# Redesigning a nanobody against a molybdopterin synthase sulfur carrier

The target was the sulfur carrier subunit of molybdopterin synthase from Nesterenkonia, or possibly one domain of it.

Target sequence: MSEHETRAVTVRLYAAAAEAAGTHELTVAVDQHPLPLTQLLEELSGRSRELARVCGQSSCLVNGTRTRAEAGTVRPGDIVDVLPPFAGG

The binder was a 119-residue nanobody, numbered here sequentially rather than by an antibody scheme.

Starting sequence: QVQLVESGGGLVQAGGSLRLSCAASGITSSIDYNGWYRQAPGKERELVAGILVFDGRTYYADSVKGRFTISRDNAKNTVYLQMNSLKPEDTAVYYCAALLFTYDGEDYWGQGTQVTVSS

Computed backbone of the complex, before any changes:
Amino acid sequence: MSEHETRAVTVRLYAAAAEAAGTHELTVAVDQHPLPLTQLLEELSGRSRELARVCGQSSCLVNGTRTRAEAGTVRPGDIVDVLPPFAGG
Amino acid sequence: QVQLVESGGGLVQAGGSLRLSCAASGITSSIDYNGWYRQAPGKERELVAGILVFDGRTYYADSVKGRFTISRDNAKNTVYLQMNSLKPEDTAVYYCAALLFTYDGEDYWGQGTQVTVSS
């Protein structure tokens, strides 16, 4: 099986994170894995000050599982959702 | 209080289908995400499928892609898992979850429903 052809994590961005990044989806190369989720978020934060601010306030899902940045890791092929706080109703 | 009640589990022969339901009650805030998880004896709980409520985006574990479909009826606050082409390795207790991405980030879990797939 050719499972090594993807050396990246897909990041899906929502609300203020998507606005700050100018896209709802982007790809982050993962040359060494598992990659700490904090390092993935640092890479995103380096793209703009606004994205850095929003990422600092956001919850993350890794492959659909809520994952705390300081405890999580990612691997090639993973999907990360970056979810700023939503107003409750 | 929020309560999640799973239903639809049971015994089915390999190749068969089941549809799981998870009804949420006691909701005072909007659910942001629903997931179906499963745990087989001696194994860790794993995510099977997830759905983001506000835009309907989904996630599926590789082992179930093309066979399972998650969906949600927003009016009924109910999430479903359609399981087709079932295999013995799908045997597990299936749990539904509801996550709220509000200020304090709340997670709710059902009690589980057994799915057993026989050859």
């Amino acid at each position: 099986m050719s499972e090594h052809e993807t050396r990246a994590v897909t990041v899906r961005l929502y609300a203020a994170a998507a606005e700050a990044a100018g896209t709802h989806e982007l790809t982050v190369a993962v040359d060494q894995h598992p990659l700490p989720l904090t390092q993935l978020l640092e890479e995103l934060s380096g793209r703009s000050r606004e994205l850095a601010r929003v990422c600092g306030q956001s919850s993350c899902l890794v492959n659909g599982t809520r994952t705390r940045a300081e405890a999580g890791t990612v691997r090639p092929g993973d999907i990360v959702d970056v979810l700023p706080p939503f107003a409750g109703g | 209080q929020v309560q999640l009640v799973e239903s639809g589990g049971g015994l089915v022969q390999a190749g068969g289908s089941l549809r799981l339901s998870c009804a949420a009650s006691g909701i005072t805030s909007s659910i942001d995400y629903n997931g179906w998880y499963r745990q087989a004896p001696g194994k860790e709980r794993e995510l099977v499928a997830g759905i983001l409520v506000f835009d309907g985006r989904t996630y599926y574990a590789d082992s179930v892609k093309g066979r399972f479909t998650i969906s949600r009826d927003n009016a009924k606050n109910t999430v479903y898992l359609q399981m087709n082409s079932l295999k013995p390795e799908d045997t597990a207790v299936y749990y539904c979850a509801a996550l709220l991405f509000t200020y304090d980030g709340e997670d709710y879990w059902g009690q589980g429903t057994q799915v057993t797939v026989s050859s």

The target site comprised Arg12, Tyr14, Ser59, Leu61, Asp81 and Leu83 on strands, and Ala15, His24, Asn63, Gly64, Arg66 and Phe86 in loops. All structures and binding effects were computed, not measured. Each mutant was built from, and compared with, the best design so far, called the reference.

## Mutant 1

Glycine 105 to alanine changed CDR3 of the starting binder, which had no reliable pose from which to read contacts. This variant was predicted to engage the target more strongly, and it became the reference. Ala105 grazed target Arg66. Alanine restricts the backbone more than glycine, so it may have steadied the loop.

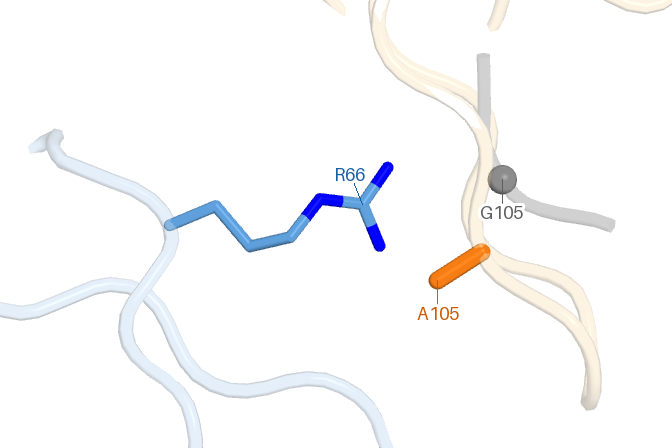
Glycine 105 to alanine beside target Arg66, with the old residue gray, the new one orange and the target blue. These views use one predicted model apiece and draw its polar contacts as dashes; only those that persist from model to model count as bonds in the text.

## Mutant 2

Arginine 57 to tyrosine replaced a CDR2 residue that hydrogen-bonded to target Tyr14 but lay near the like charge of target Arg12. Adding it was expected to make little difference to binding, and the reference stayed. Tyr57 packed against Arg12, while binder Leu52 lost contact with target Leu83. Relief of repulsion perhaps offset the lost interactions.

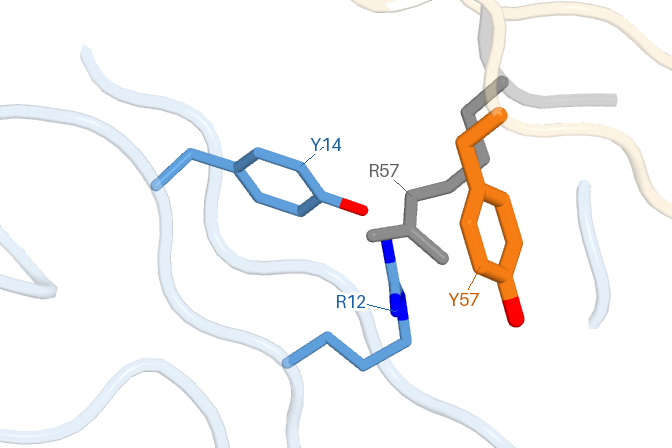
Arginine 57 to tyrosine, with target Arg12 and Tyr14.

## Mutant 3

Phenylalanine 101 to tryptophan came with glutamate 106 to glutamine, both in CDR3. Phe101 had rested on target Ser59, Leu61, Arg66 and Leu83, while Glu106 brushed Arg66. The predicted effect on affinity was severely detrimental. No reliable pose remained. Tryptophan may have been too large for that niche, although neither substitution was tested alone.

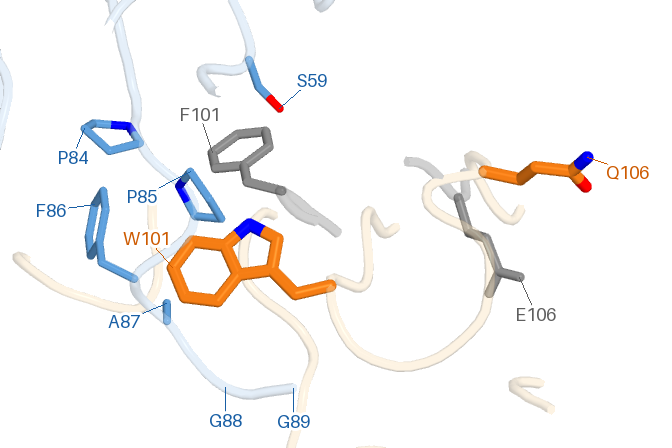
Phenylalanine 101 to tryptophan and glutamate 106 to glutamine, overlaid on the reference pose near target Ser59 and Phe86.

## Mutant 4

Tyrosine 59 to threonine was paired with glutamate 106 to valine. In CDR2, Tyr59 had hydrogen-bonded to target Tyr14 and Asp81 and packed against Leu61, Gly64 and Asp81; Glu106 grazed target Arg66. As modeled, the pair appeared to impair binding greatly. The binder could not be placed with confidence, possibly because threonine could not span the ring's contacts.

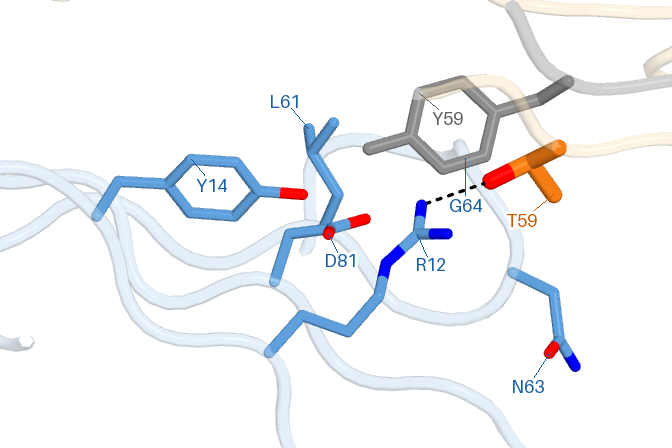
Tyrosine 59 to threonine, with target Tyr14, Leu61, Gly64 and Asp81.

## Mutant 5

Aspartate 32 to isoleucine altered a CDR1 residue with no steady target contact, and tyrosine 59 to valine removed the ring bonded to target Tyr14 and Asp81. With both in the sequence, predicted affinity was far lower. The pose became uncertain. Valine lacks tyrosine's reach and hydroxyl, a plausible cause, though Ile32 may have contributed.

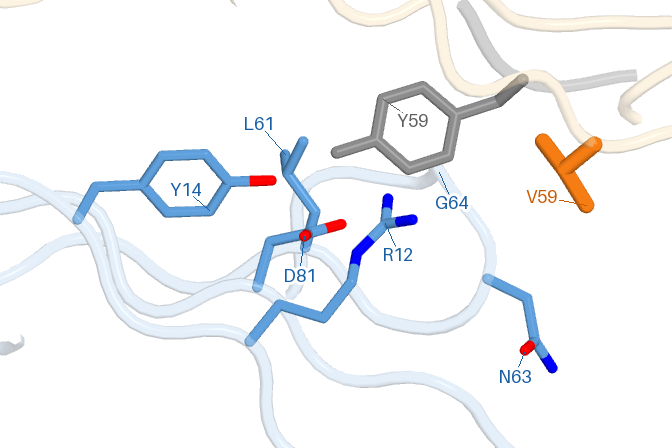
Tyrosine 59 to valine, with target Tyr14, Leu61, Gly64 and Asp81.

## Mutant 6

Aspartate 107 to tyrosine replaced the CDR3 residue that formed a salt bridge with target Arg66. This variant was predicted to engage the target far less strongly. It had no dependable pose. Since the substitution came alone, it suggested that the charge pair anchored the loop, though tyrosine's bulk could also have interfered.

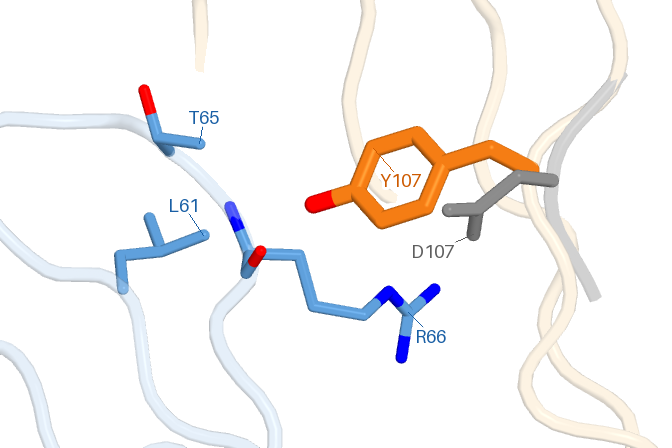
Aspartate 107 to tyrosine, overlaid on the reference pose near target Leu61, Thr65 and Arg66.

## Mutant 7

Leucine 100 to threonine joined glutamate 106 to valine in CDR3. Leu100 had made a backbone hydrogen bond to target Arg66, which Glu106 touched lightly. Adding the pair was expected to tighten binding, and this mutant became the reference. Both contacts persisted, and binder Tyr59 gained packing against target Asn63. These contacts explained little, but both new residues are beta-branched and might have favored an extended backbone alongside Arg66.

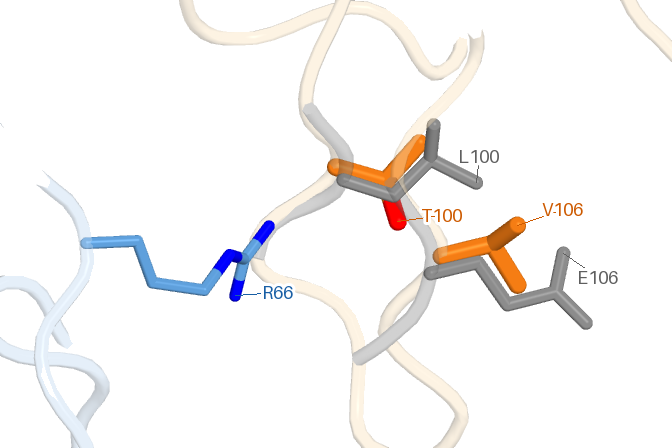
Leucine 100 to threonine and glutamate 106 to valine, with target Arg66.

## Mutant 8

Leucine 52 to glycine in CDR2 accompanied threonine 102 to glutamine in CDR3. Leu52 had packed against target Tyr14 and Leu83, whereas Thr102 only skimmed target Pro85, Ala87 and Gly88. The computed effect on affinity was strongly detrimental. No convincing pose emerged. Stripping away leucine's hydrophobic side chain seemed the likelier cause, but it was not isolated.

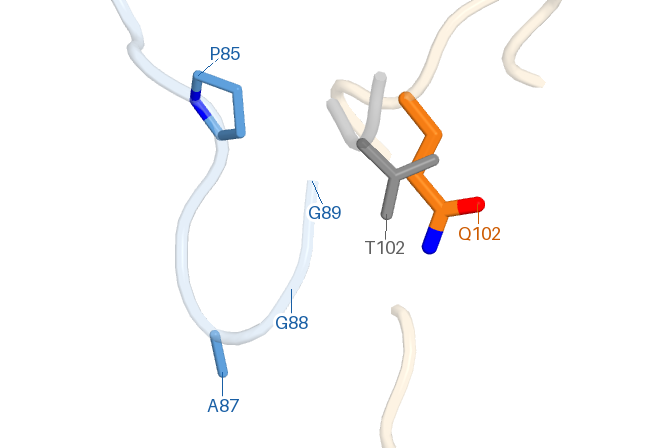
Threonine 102 to glutamine, with target Pro85, Ala87, Gly88 and Gly89.

## Mutant 9

Tyrosine 103 to isoleucine and valine 106 to serine both changed CDR3. Tyr103 had lain against target Gln57 and Pro85, and Val106 grazed target Arg66. In the model, the pair appeared to leave binding about the same, so the reference was kept. Ile103 only brushed Pro85, and Ser106 still grazed Arg66. Binder Asp32 gained packing on target Phe86, while binder Tyr59 lost target Asn63. The ring at 103 seemed dispensable here.

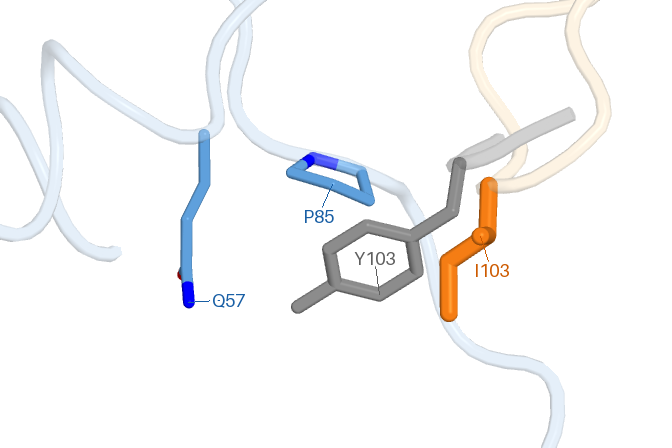
Tyrosine 103 to isoleucine, with target Gln57 and Pro85.

## Mutant 10

Aspartate 55 to serine altered a CDR2 residue at the edge of target Tyr14, and tyrosine 103 to proline removed the ring against target Gln57 and Pro85. Once both were in the sequence, expected affinity was lower. Ser55 had no steady contact, and Pro103 just reached Pro85. Isoleucine had been tolerated with equally little contact, so proline's rigid backbone or the loss of Asp55 may have been responsible.

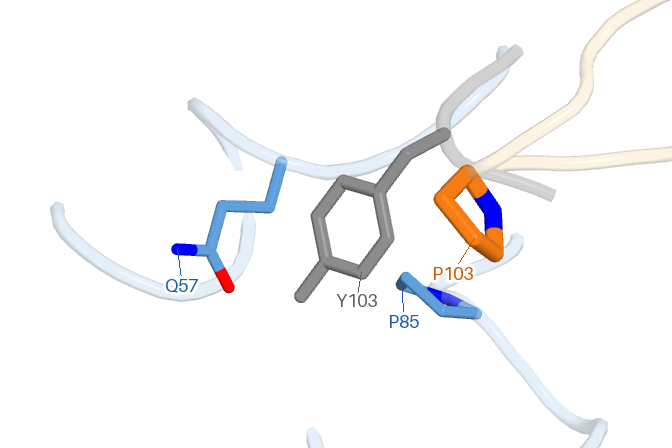
Tyrosine 103 to proline, with target Gln57 and Pro85.

## Mutant 11

Aspartate 32 to alanine came with leucine 52 to arginine. Asp32 had lightly touched target Phe86, and Leu52 packed against target Tyr14 and Leu83. This variant was predicted to engage the target much less strongly. Its placement was unreliable. A charge would probably suit that hydrophobic patch poorly, although Ala32 could not be cleared.

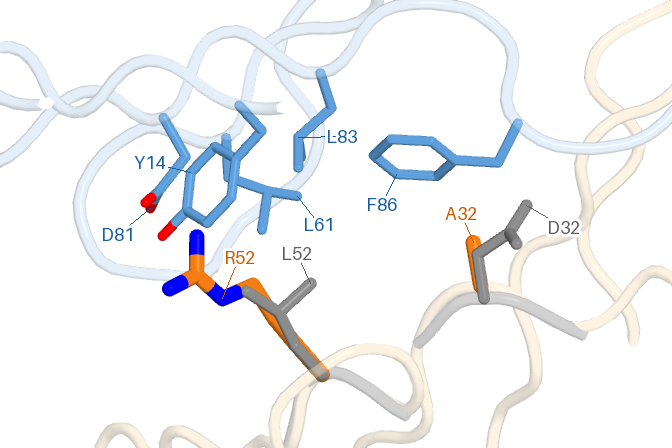
Leucine 52 to arginine and aspartate 32 to alanine, overlaid on the reference pose near target Tyr14, Leu83 and Phe86.

## Mutant 12

Tyrosine 33 to phenylalanine in CDR1 was combined with tyrosine 103 to asparagine. Tyr33 had packed against target Leu61 and Gly64 and hydrogen-bonded to the Gly64 backbone; Tyr103 rested on target Gln57 and Pro85. Adding these was expected to weaken binding greatly. No pose was trustworthy. Losing the Tyr33 hydroxyl may have mattered, as may placing a polar residue at 103.

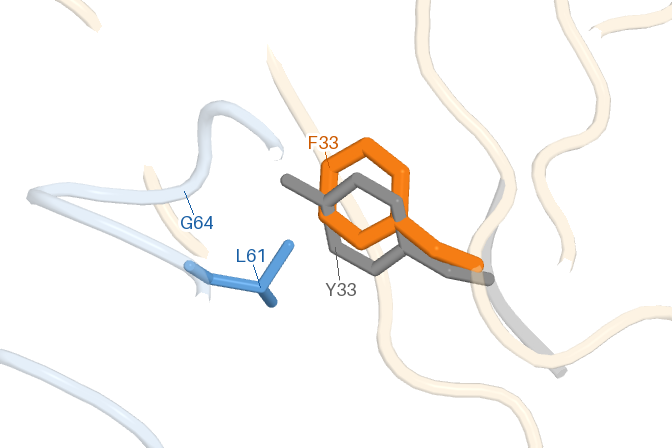
Tyrosine 33 to phenylalanine, overlaid on the reference pose near target Leu61 and Gly64.

## Mutant 13

Aspartate 55 to asparagine accompanied tyrosine 59 to threonine. Asp55 had grazed target Tyr14, while Tyr59 packed against target Leu61, Asn63, Gly64 and Asp81 and hydrogen-bonded to Asp81. The predicted effect on affinity was heavily detrimental. The binder had no settled position. Tyr59 had more contacts to lose, but the missing charge at 55 may also have counted.

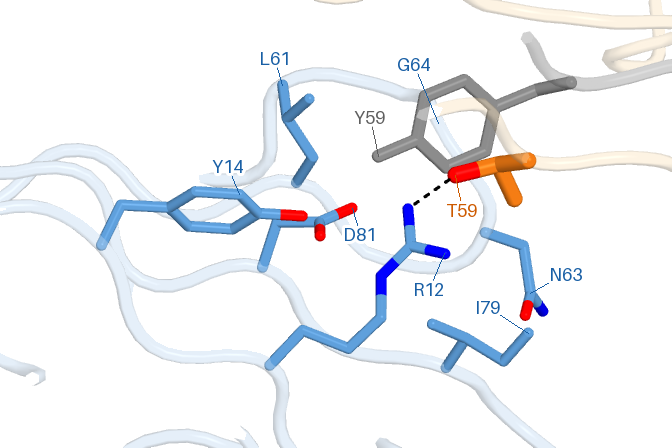
Tyrosine 59 to threonine, with target Leu61, Asn63, Gly64 and Asp81.

## Mutant 14

Arginine 57 to tryptophan was paired with threonine 100 to aspartate. Arg57 had packed against target Arg12, despite their like charges, and hydrogen-bonded to target Tyr14. Thr100 made a backbone hydrogen bond to target Arg66. As modeled, the pair appeared to impair binding severely. Without a credible pose, tryptophan's bulk could not be separated from a possible disturbance of CDR3 by aspartate.

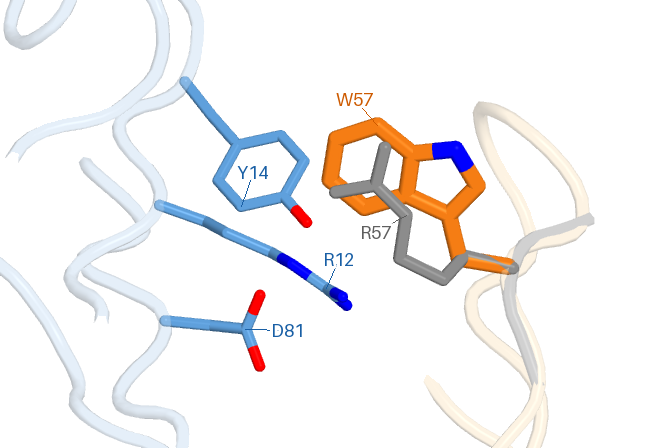
Arginine 57 to tryptophan, overlaid on the reference pose near target Arg12, Tyr14 and Asp81.

## Mutant 15

Tyrosine 59 to threonine, now alone, removed the ring contacting target Leu61, Asn63, Gly64 and Asp81. With it in the sequence, predicted affinity was lower. Thr59 hydrogen-bonded to target Arg12. Binder Tyr37 replaced Tyr33 in bonding to the target Gly64 backbone, and Tyr33 lost its packing there. Binder Arg57 packed on target Tyr14 and bonded to the Leu13 backbone, while binder Leu99 left target Arg66. This rearrangement apparently did not repay the lost ring. The milder decline also implicated Asn55 in mutant 13.

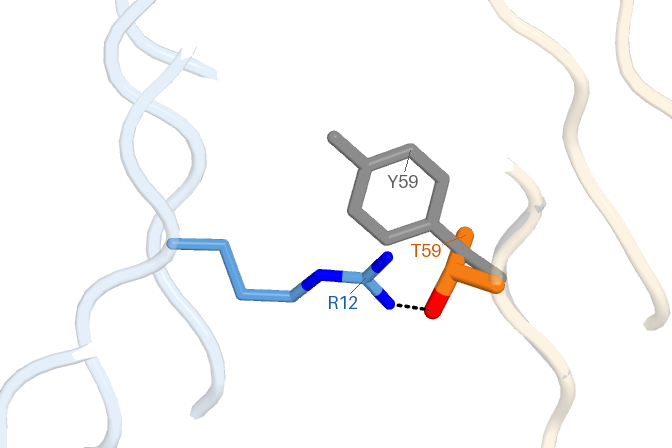
Tyrosine 59 to threonine near target Arg12, with the reference overlaid on the mutant's pose.

## Mutant 16

Arginine 57 to tyrosine was combined with tyrosine 59 to threonine. Arg57 had contacted target Arg12 and Tyr14, and Tyr59 had covered target Leu61, Asn63, Gly64 and Asp81. This variant was predicted to engage the target far more strongly, and it became the reference.

The pose shifted. Tyr57 packed against target Tyr14 and His24, while Thr59 packed against Arg12 and Tyr14 and hydrogen-bonded to Tyr14. Binder Tyr37 took over the bond to the target Gly64 backbone, and binder Tyr33 moved from Gly64 to target Leu83, which binder Leu52 left. Binder Asp32 packed on target Phe86.

Separately, Tyr57 had been neutral, in an earlier reference, and Thr59 unfavorable. The smaller residue at 59 probably allowed a repositioning that paid off only with an uncharged ring at 57.

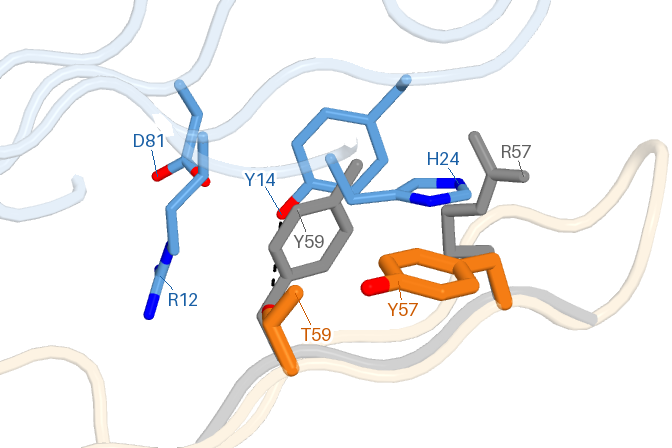
Arginine 57 to tyrosine and tyrosine 59 to threonine near target Arg12, Tyr14 and His24, with the reference overlaid on the mutant's pose.

## Mutant 17

Leucine 99 to phenylalanine enlarged a CDR3 residue packed against target Leu61. Adding it was expected to make binding much weaker. The complex could no longer be modeled confidently. The space beside Leu61 probably fitted leucine but not a larger, rigid ring.

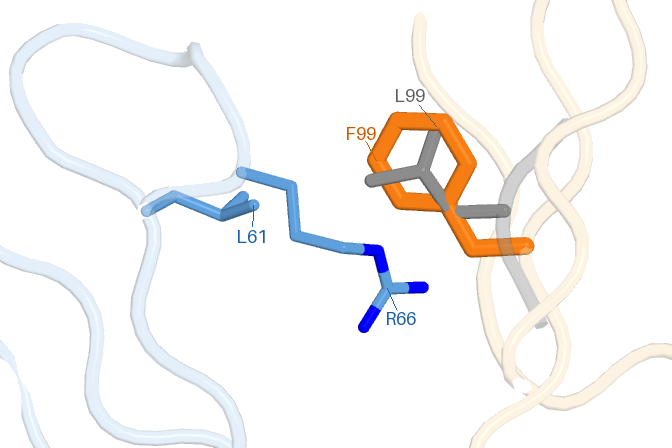
Leucine 99 to phenylalanine, with target Leu61 and Arg66.

## Mutant 18

Tyrosine 57 to arginine came with valine 106 to glycine. Tyr57 had packed against target Tyr14 and His24, and Val106 made a backbone hydrogen bond to target Arg66. The computed effect on affinity was sharply detrimental. No reliable pose survived. Restoring arginine recreated the less favored mutant 15, which still had a pose, so glycine probably added harm by loosening CDR3.

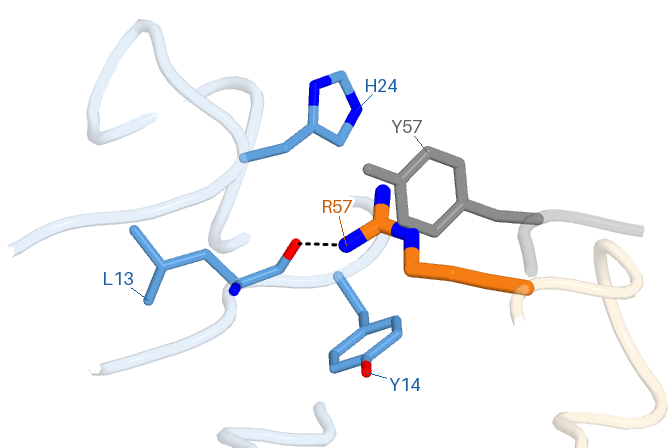
Tyrosine 57 to arginine, with target Leu13, Tyr14 and His24.

## What the target wants

The best design was mutant 16, carrying Tyr57, Thr59, Thr100, Ala105 and Val106. Its predicted binding was far better than the start's, although its modeled interface was only moderately confident.

Final sequence: QVQLVESGGGLVQAGGSLRLSCAASGITSSIDYNGWYRQAPGKERELVAGILVFDGYTTYADSVKGRFTISRDNAKNTVYLQMNSLKPEDTAVYYCAALTFTYDAVDYWGQGTQVTVSS

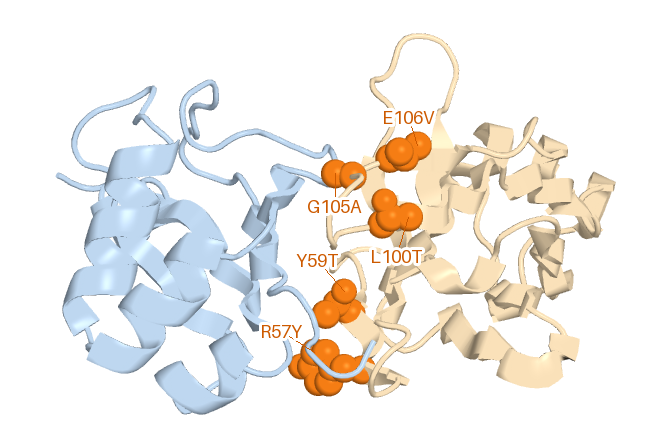
The final complex, with the target pale blue, the binder pale orange and side chains that differ from the start as orange spheres.

Around target Arg66, the predictions favored an acidic side chain at binder position 107, alanine at 105, and backbone hydrogen bonds from Thr100 and Val106. Over target Leu61, Leu83 and Phe86, they favored close-fitting hydrophobic packing from binder Tyr33, Leu52, Phe54, Leu99 and Phe101. Around target Arg12, Tyr14 and His24, they favored tyrosine at 57 together with a small hydroxyl-bearing threonine at 59. The framework also took part, with binder Tyr37 and Leu47 meeting target Gly64 and the Tyr60 backbone bonding to target Arg12.

The predictions argued most directly against tyrosine at binder position 107, phenylalanine at 99, and shrinking 59 while keeping arginine at 57. Paired substitutions gave less certain warnings against tryptophan at 57 or 101, glycine or arginine at 52, phenylalanine at 33, losing Asp55, and glycine at 106.